# Reading the interface of a minibinder for an ASCH domain protein

A proline set within a helix, among aromatic and leucine side chains, marks this site on an ASCH domain-containing protein from Sphingomonas.

Target sequence, possibly one domain of the protein: MTEGATKALTIWQPWASLIMLGAKPYEWRRWKAPASMVGKRIVIHAGARRTTTEEIWGLIQSVIHEVNAIEEQRPVEHPTALDVYKALPFLLNIYDGGIRLPLSAGLGTVVIGEPRLAGDLGFPIDSDRPQDQNWGWPMLDVQPFADPIPMRGAQGFWKWCDASNAVENLLL

Starting minibinder, 83 residues: SEEEKKKLKEEFEEVQRELVKVIIKLRREKRKGKDSSDEFEELAELIAPLLKKKAKILEALGPGEPSVDFFNFARLFMRLRKR

The two are predicted to dock like this:
Amino acid sequence: MTEGATKALTIWQPWASLIMLGAKPYEWRRWKAPASMVGKRIVIHAGARRTTTEEIWGLIQSVIHEVNAIEEQRPVEHPTALDVYKALPFLLNIYDGGIRLPLSAGLGTVVIGEPRLAGDLGFPIDSDRPQDQNWGWPMLDVQPFADPIPMRGAQGFWKWCDASNAVENLLL
Amino acid sequence: SEEEKKKLKEEFEEVQRELVKVIIKLRREKRKGKDSSDEFEELAELIAPLLKKKAKILEALGPGEPSVDFFNFARLFMRLRKR
Repeated sequence: MTEGATKALTIWQPWASLIMLGAKPYEWRRWKAPASMVGKRIVIHAGARRTTTEEIWGLIQSVIHEVNAIEEQRPVEHPTALDVYKALPFLLNIYDGGIRLPLSAGLGTVVIGEPRLAGDLGFPIDSDRPQDQNWGWPMLDVQPFADPIPMRGAQGFWKWCDASNAVENLLL
Repeated sequence: SEEEKKKLKEEFEEVQRELVKVIIKLRREKRKGKDSSDEFEELAELIAPLLKKKAKILEALGPGEPSVDFFNFARLFMRLRKR
């Protein structure tokens, strides 16, 4: 059900799909989500940018490193802030060419939760720039669309239109 | 019941964790060229029972939970066994 989702947020892949997988519980920004958007259902839109094989491989390596640290009961020095057990099989299938990432499309909806500082969530603060702590916007109640909905993105929170408008935008 | 669903979700997460651990170990052994060793085969034998258990949990949870199994561990495993 997409009732109540009037706004979309464009996010680059693979992060948009990782949100919809439930593997990325926070969208990270240097600022809080606007107060008017907290508690609202929004569309997660995958941007047009193609992720390179090298970027996917690098993320796979970070995720594997974190899994190994967890399993060996060692401190996680550079946490990915992902559910690494959900993320790794997905990323491996992308890297191995078993699935393609949707681009320029609405993927589904989430509810934006109350923003939290990285330090309050227990993540290490960047030692190079501790004053630039990021805010995690909780990605709650994940509801993927049955199929991605083709749509051009825009900057910031932008007005989401239904499938009839999506077809019109593609023809332009 | 909600208590049964919570327990099934915990079991699902445990199976997922085990599958990920096995896949990581299999990939490591393959990179070392040990993909026909006894150790590789012992690890590979763990995949089918874990996939079967995962399928039973998903069936018991019913439609809509969990809705985001985007990939097939069997596919990842078969790619690891390619020669």

Every structure and binding verdict here is computed rather than measured. Target residues are identified as such; all others belong to the binder.

Initially, the binder's first helix lies against target Val67, Glu71 and Tyr85, while Phe71, Phe73 and Leu76 surround target Pro89. Each step applies swaps to the parent sequence, the best design so far, and is judged against it.

## Arginine 27 to glutamine, phenylalanine 71 to alanine

Should I worry that these swaps might wreck binding? Yes, predicted binding worsens sharply.

In the parent, Arg27 rests on target Leu92, and Phe71 covers target Pro89 and Phe90. Shorter side chains may leave those hydrophobic surfaces exposed, but the variant has no reliable pose to check.

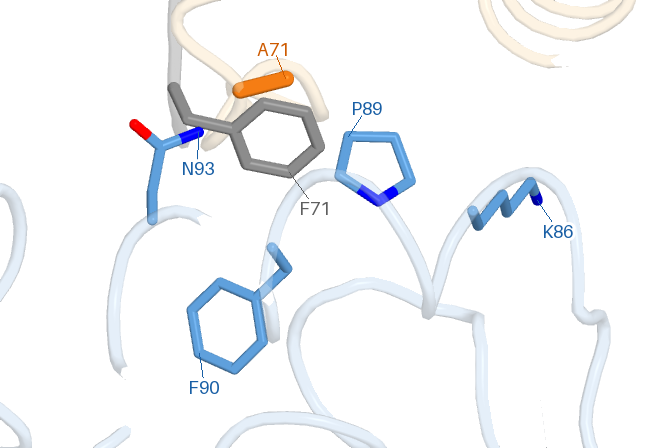
Phenylalanine 71 to alanine near target Pro89 and Phe90, with the old side chain gray, the new one orange and target residues blue. Here and below, any dashes link polar atoms that lie close in one sampled model; the text counts only contacts that most of the models share.

## Lysine 21 to arginine, phenylalanine 71 to leucine, arginine 75 to lysine, arginine 79 to tyrosine

Does this variant improve binding? No, a regression is predicted.

Arg21 preserves the salt bridge to target Glu71. Leu71, however, loses target Phe90, Lys75 leaves target Gly98, and Tyr79 gives up the salt bridge and backbone hydrogen bond to target Asp96. Either thinner packing or lost charge pairing could be responsible.

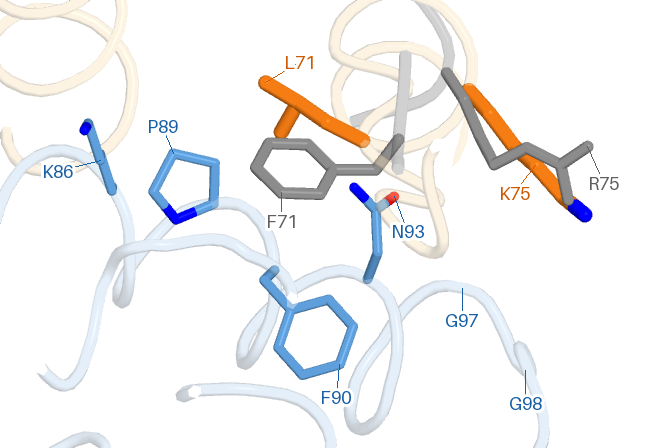
Phenylalanine 71 to leucine and arginine 75 to lysine, with target Pro89, Phe90 and Gly98.

## Valine 68 to asparagine, arginine 75 to glutamine, leucine 76 to isoleucine

Up, down or flat: where does binding go? Up, in the prediction, and this becomes the parent sequence.

Ile76 keeps leucine's hold on target Pro89, Leu92 and Asn93, while Asn68 leaves target Leu21 and Gln75 leaves target Gly98. Glu13 gains a salt bridge to target Lys86, but Arg79 loses its bridge to target Asp96. These mixed changes do not clearly explain the gain.

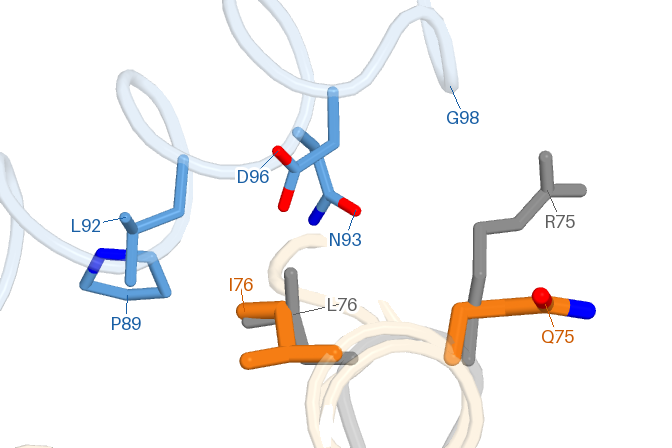
Leucine 76 to isoleucine and arginine 75 to glutamine, with target Pro89, Leu92 and Asn93.

## Arginine 17 to leucine, valine 20 to isoleucine, phenylalanine 73 to alanine, isoleucine 76 to glutamate

Is there reason to fear for binding? Yes, it is predicted to be far worse, with no dependable pose.

The parent's Arg17 and Val20 lie against target Tyr85, and its Phe73 and Ile76 against target Pro89. Removing a ring and putting a charge beside that proline is plausibly costly, though no swap is tested alone.

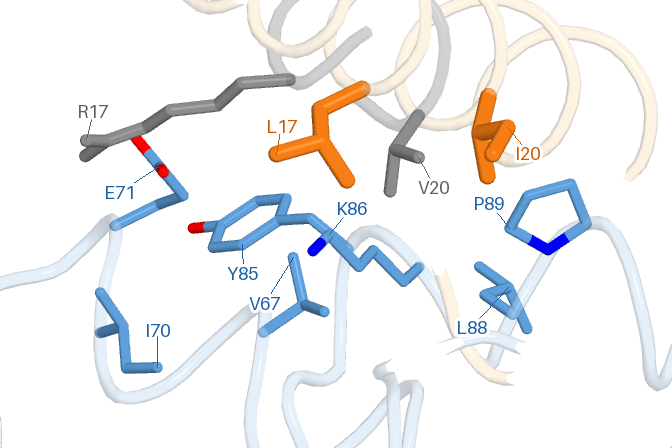
Valine 20 to isoleucine and arginine 17 to leucine, overlaid on the parent's pose near target Val67 and Tyr85.

## Glutamate 13 to aspartate, arginine 27 to aspartate, lysine 56 to arginine, lysine 82 to alanine

Is this an improvement in binding? No, the prediction is a large regression, and the binder's placement is uncertain.

Lys56 and Lys82 have no regular target partners to lose. Suspicion falls on the short aspartates, which may not match Glu13's reach to target Lys86 or Arg27's packing against target Leu92.

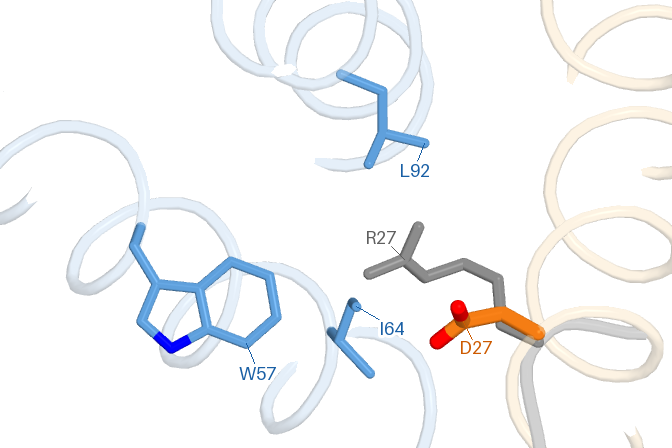
Arginine 27 to aspartate, overlaid on the parent's pose near target Trp57, Ile64 and Leu92.

## Isoleucine 24 to valine, glutamine 75 to arginine

Does binding go up, go down or stay flat? Down, as modelled.

Ile24 spans target Ile64, Val67 and Leu88, whereas valine, one carbon smaller, holds only target Val67. Arg75 regains target Gly98. Reduced packing at position 24 may matter in this setting, but the swaps cannot be separated.

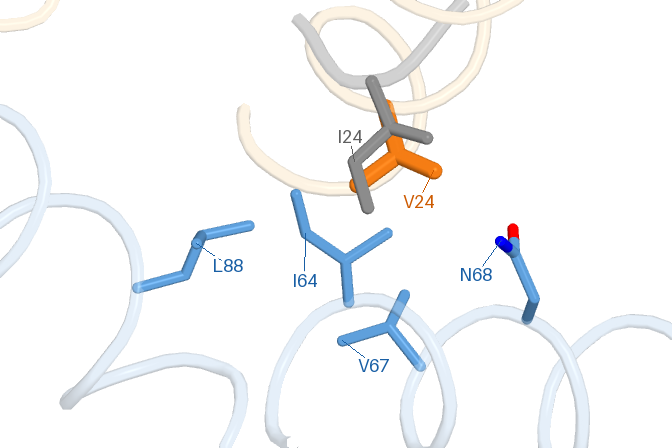
Isoleucine 24 to valine, with target Ile64, Val67 and Leu88.

## Lysine 21 to valine, aspartate 35 to threonine, phenylalanine 70 to leucine, phenylalanine 71 to isoleucine

Should I worry about losing binding here? No, it is predicted to improve, and this becomes the parent sequence.

Ile71 covers target Pro89 and Phe90, where Phe71 meets target Leu21, Lys86 and Pro89. Val20 also regains target Pro89. Val21 still touches target Glu71 without the salt bridge, Leu70 leaves target Leu21, and position 35 stays outside the interface. A better hydrophobic fit around the proline may outweigh the losses.

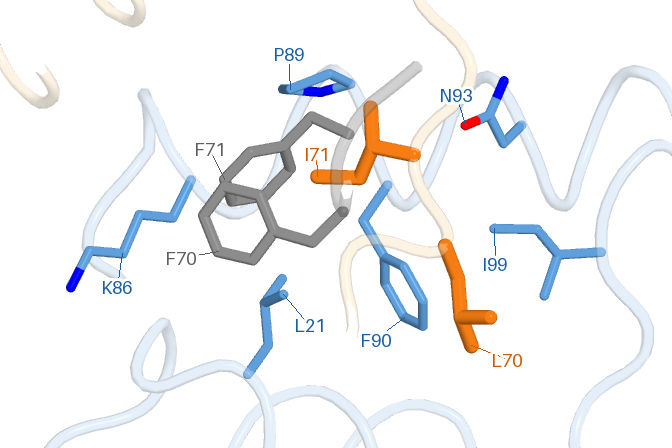
Phenylalanine 71 to isoleucine and phenylalanine 70 to leucine, with target Leu21, Pro89 and Phe90.

## Glutamate 13 to proline, arginine 17 to lysine, leucine 70 to glycine

Does this variant bind better? No, predicted binding is about the same, so the parent stays.

Glu13 and Leu70 only graze the target, perhaps leaving little to lose. Lys17 drops arginine's salt bridge to target Glu71 but still lies along target Tyr85, suggesting that another long, positive side chain can serve.

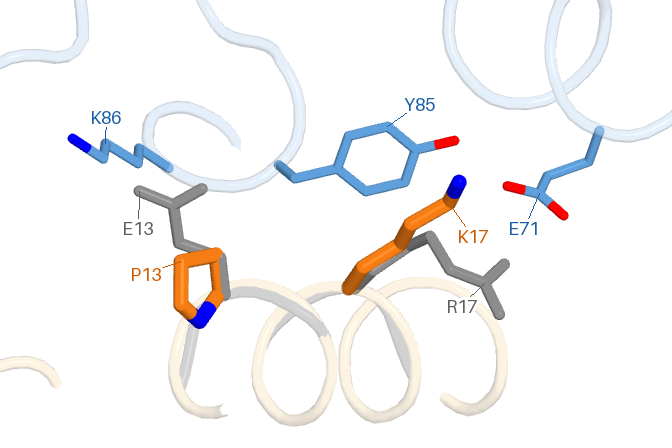
Arginine 17 to lysine and glutamate 13 to proline, with target Glu71, Tyr85 and Lys86.

## Glutamate 13 to aspartate, arginine 17 to leucine

Up, down or flat for this pair? Far down, by prediction, with no trustworthy pose.

Glu13 merely brushes target Lys86, while Arg17 engages target Glu71 and Tyr85. Leucine lacks both arginine's charge and its reach, making it the likelier cause, although Asp13 may contribute.

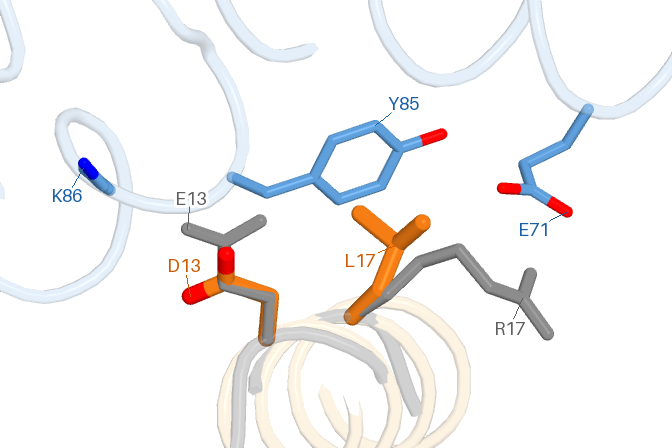
Arginine 17 to leucine and glutamate 13 to aspartate, overlaid on the parent's pose near target Glu71, Tyr85 and Lys86.

## Arginine 17 to isoleucine, arginine 79 to glutamate

Might these swaps wreck binding? Yes, computed binding falls steeply.

Ile17 cannot pair with target Glu71 as arginine does, and Glu79 puts a negative charge where Arg79 meets target Asp96. Lost attraction and new repulsion are reasonable guesses, but no convincing pose emerges to support them.

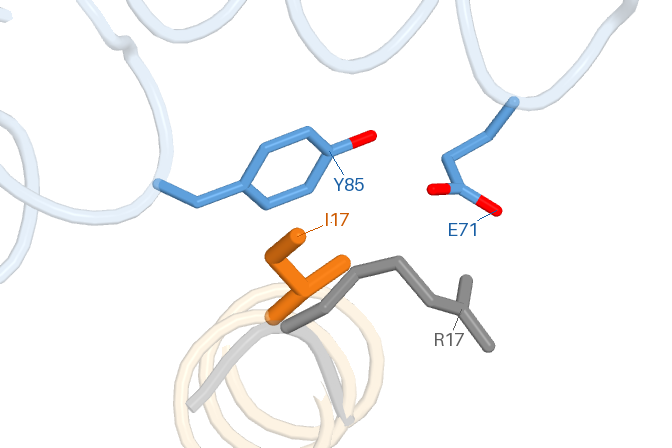
Arginine 17 to isoleucine, overlaid on the parent's pose near target Glu71 and Tyr85.

## Aspartate 69 to glutamine, asparagine 72 to aspartate

Does this variant improve binding? Yes, an improvement is predicted, and it becomes the parent sequence.

Position 69 has no lasting target contact before or after. Asp72 keeps Asn72's hydrogen bond to target Asn93, made through the binder's backbone. Nearby, Leu70 gains packing against target Phe90. Moving the negative charge may help settle the loop, but the swapped residues' own contacts do not explain the result.

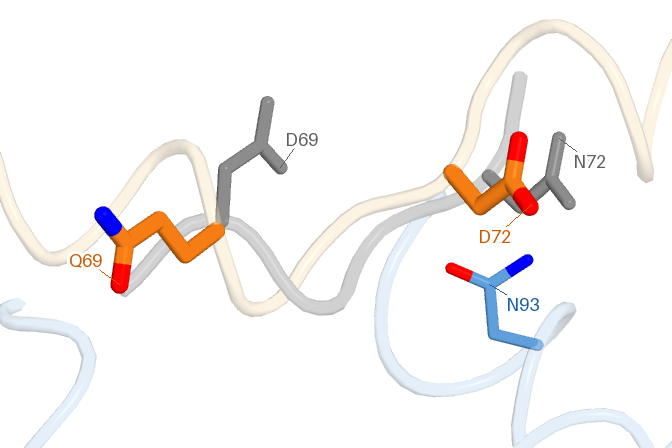
Asparagine 72 to aspartate and aspartate 69 to glutamine, with target Asn93.

## Isoleucine 24 to valine, leucine 70 to asparagine, isoleucine 71 to phenylalanine, glutamine 75 to arginine

Is binding up, down or flat? Flat, as computed, and the parent stays.

Val24 loses target Leu88, Asn70 leaves the interface, and Gln16 loses its hydrogen bond to target Tyr85. In possible compensation, Val20 picks up target Leu88, Phe71 retains target Leu21, Pro89 and Phe90, and Arg75 bonds to the backbone of target Asp96.

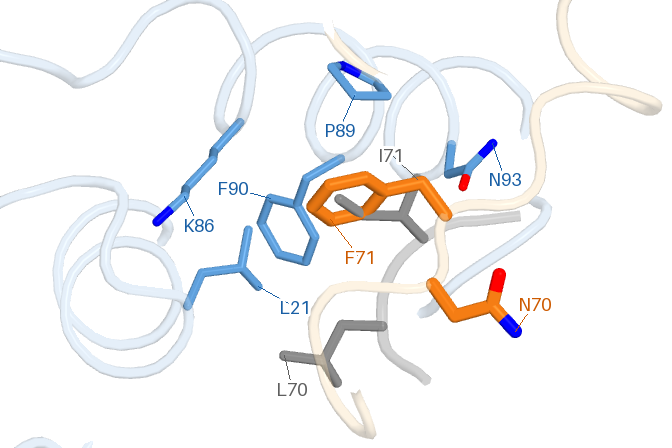
Isoleucine 71 to phenylalanine and leucine 70 to asparagine, with target Leu21, Pro89 and Phe90.

## Isoleucine 23 to valine, isoleucine 24 to serine, arginine 27 to tryptophan, arginine 28 to glutamine

Should these swaps worry me? Yes, binding is predicted to be much worse.

Trp27 spreads over target Trp57, Ile64 and Leu92, which arginine only skims. Val23 changes little, and Gln28 keeps the hydrogen bond to target Asn68. Yet small, polar Ser24 hardly reaches target Val67 and Leu88, Val20 loses target Val67, and Gln16 loses its bond to target Tyr85. The new packing apparently cannot repay the losses along the helix.

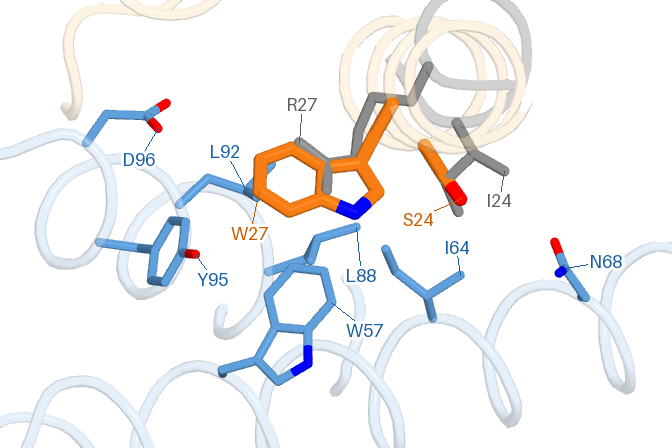
Arginine 27 to tryptophan and isoleucine 24 to serine, with target Trp57, Ile64, Leu88 and Leu92.

## Glutamine 16 to glutamate, leucine 70 to isoleucine, isoleucine 71 to histidine

Is binding any better? No, a regression is predicted.

None of the new residues holds a stable target contact. Charged glutamate cannot donate glutamine's hydrogen bond to the backbone of target Tyr85. Positions 70 and 71 both leave target Leu21 and Phe90, a nonpolar patch that probably suits histidine poorly.

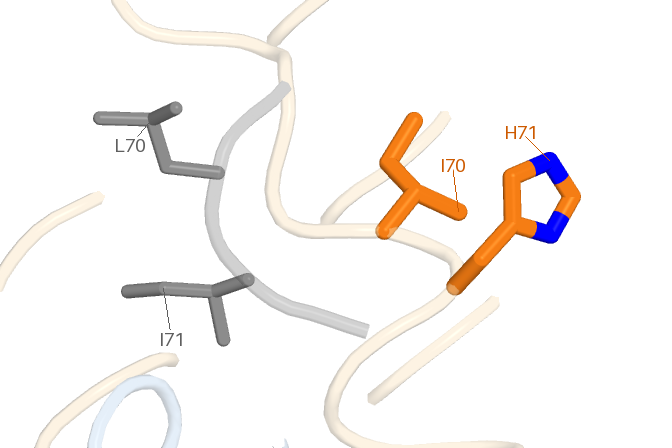
Isoleucine 71 to histidine and leucine 70 to isoleucine, with the parent overlaid on the new pose and no target residue near enough to draw.

## Isoleucine 24 to valine, proline 66 to valine, serine 67 to glycine, isoleucine 71 to phenylalanine

Up, down or flat: how does binding respond? Flat, in the prediction, so the parent stays.

Val24 loses target Leu88 and Val66 loses target Pro144, but Val20 and Asn68 respectively take over those contacts. Gly67 gives up only a faint touch on target Leu21. Phe71 preserves isoleucine's coverage and adds target Asn93, so the exchanges appear to balance.

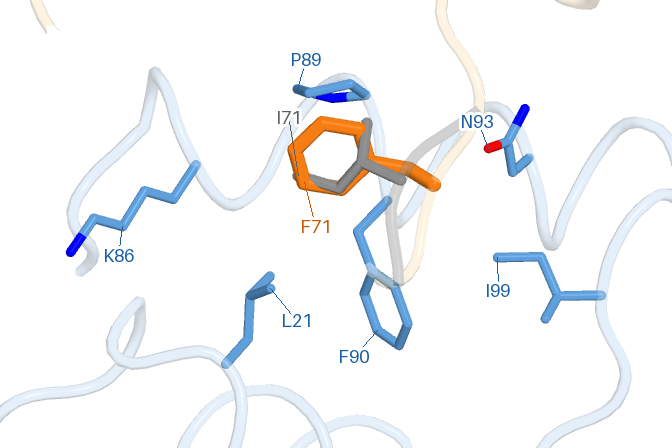
Isoleucine 71 to phenylalanine, with target Leu21, Pro89, Phe90 and Asn93.

## Valine 21 to lysine, isoleucine 71 to phenylalanine

Could this pair wreck binding? Yes, predicted binding drops sharply.

Lys21 restores a salt bridge to target Glu71, but Phe71 loses target Leu21 and Phe90, and Gln16 loses its bond to target Tyr85. Since other variants tolerate Phe71, its fit probably depends on the accompanying swaps; Lys21 may also carry a cost.

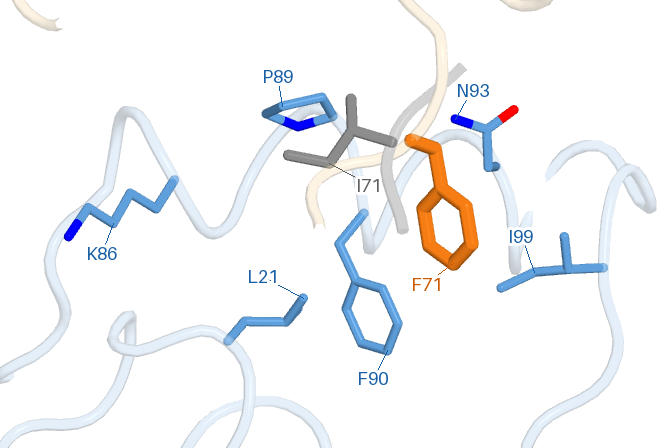
Isoleucine 71 to phenylalanine, with target Leu21, Pro89 and Phe90.

## Glutamine 16 to arginine, phenylalanine 73 to aspartate, isoleucine 76 to phenylalanine, arginine 79 to lysine

Does this variant improve binding? No, a large regression is predicted.

Arg16 trades the hydrogen bond to target Tyr85 for packing that brings it near the like charge of target Lys86. Asp73 leaves target Pro89, and Lys79 loses the salt bridge to target Asp96. Phe76 keeps isoleucine's partners, so repulsion and the lost contacts are likelier explanations.

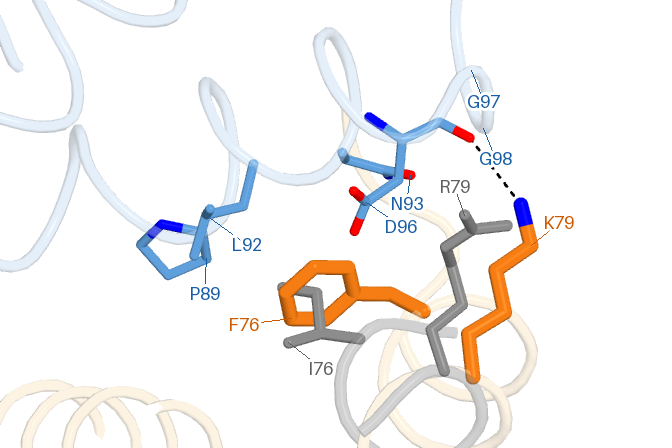
Isoleucine 76 to phenylalanine and arginine 79 to lysine, with target Pro89, Leu92, Asn93 and Asp96.

## What this target wants from a binder

The best design comes from the step with aspartate 69 to glutamine and asparagine 72 to aspartate. It also inherits Val21, Thr35, Asn68, Leu70, Ile71, Gln75 and Ile76. Its interface is confidently modelled, and its predicted binding is far better than the starting design's.

Its sequence: SEEEKKKLKEEFEEVQRELVVVIIKLRREKRKGKTSSDEFEELAELIAPLLKKKAKILEALGPGEPSNQLIDFAQIFMRLRKR

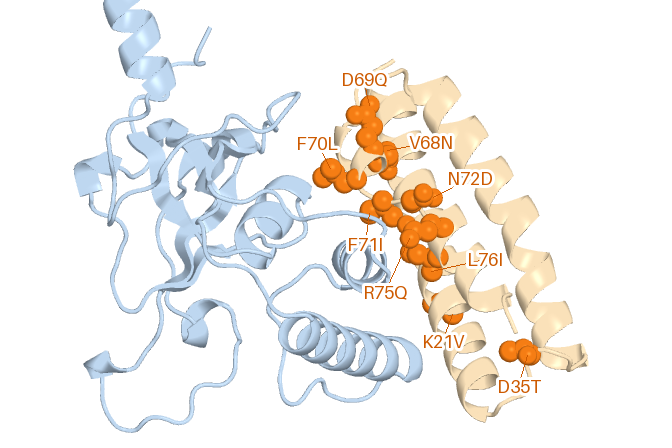
The whole final complex, with the target pale blue, the binder pale orange and side chains that differ from the start as orange spheres.

The predictions favor hydrophobic cover around target Pro89 and Phe90, supplied by Val20, Leu70, Ile71, Phe73 and Ile76. Position 70 can be forgiving, whereas phenylalanine at 71 works only in some combinations. Against target Val67 and Leu88, they favor isoleucine at 24, with valine tolerated where Val20 takes over the lost contact.

Around that core, they favor Gln16 as a hydrogen bond donor to target Tyr85, a long, positive side chain at 17, Arg27 near target Leu92, and Arg79 facing target Asp96. The loop is best modelled with Asp72 bonding through its backbone to target Asn93 and Gln69 just upstream.

Because every swap comes with others, the warnings are inferences. The predictions argue against leucine or isoleucine at 17, charged residues at 16, small or polar residues at 24, 71 and 73, and acids at 27, 76 and 79. They favor preserving the central packing over adding a salt bridge or a large ring at its edge.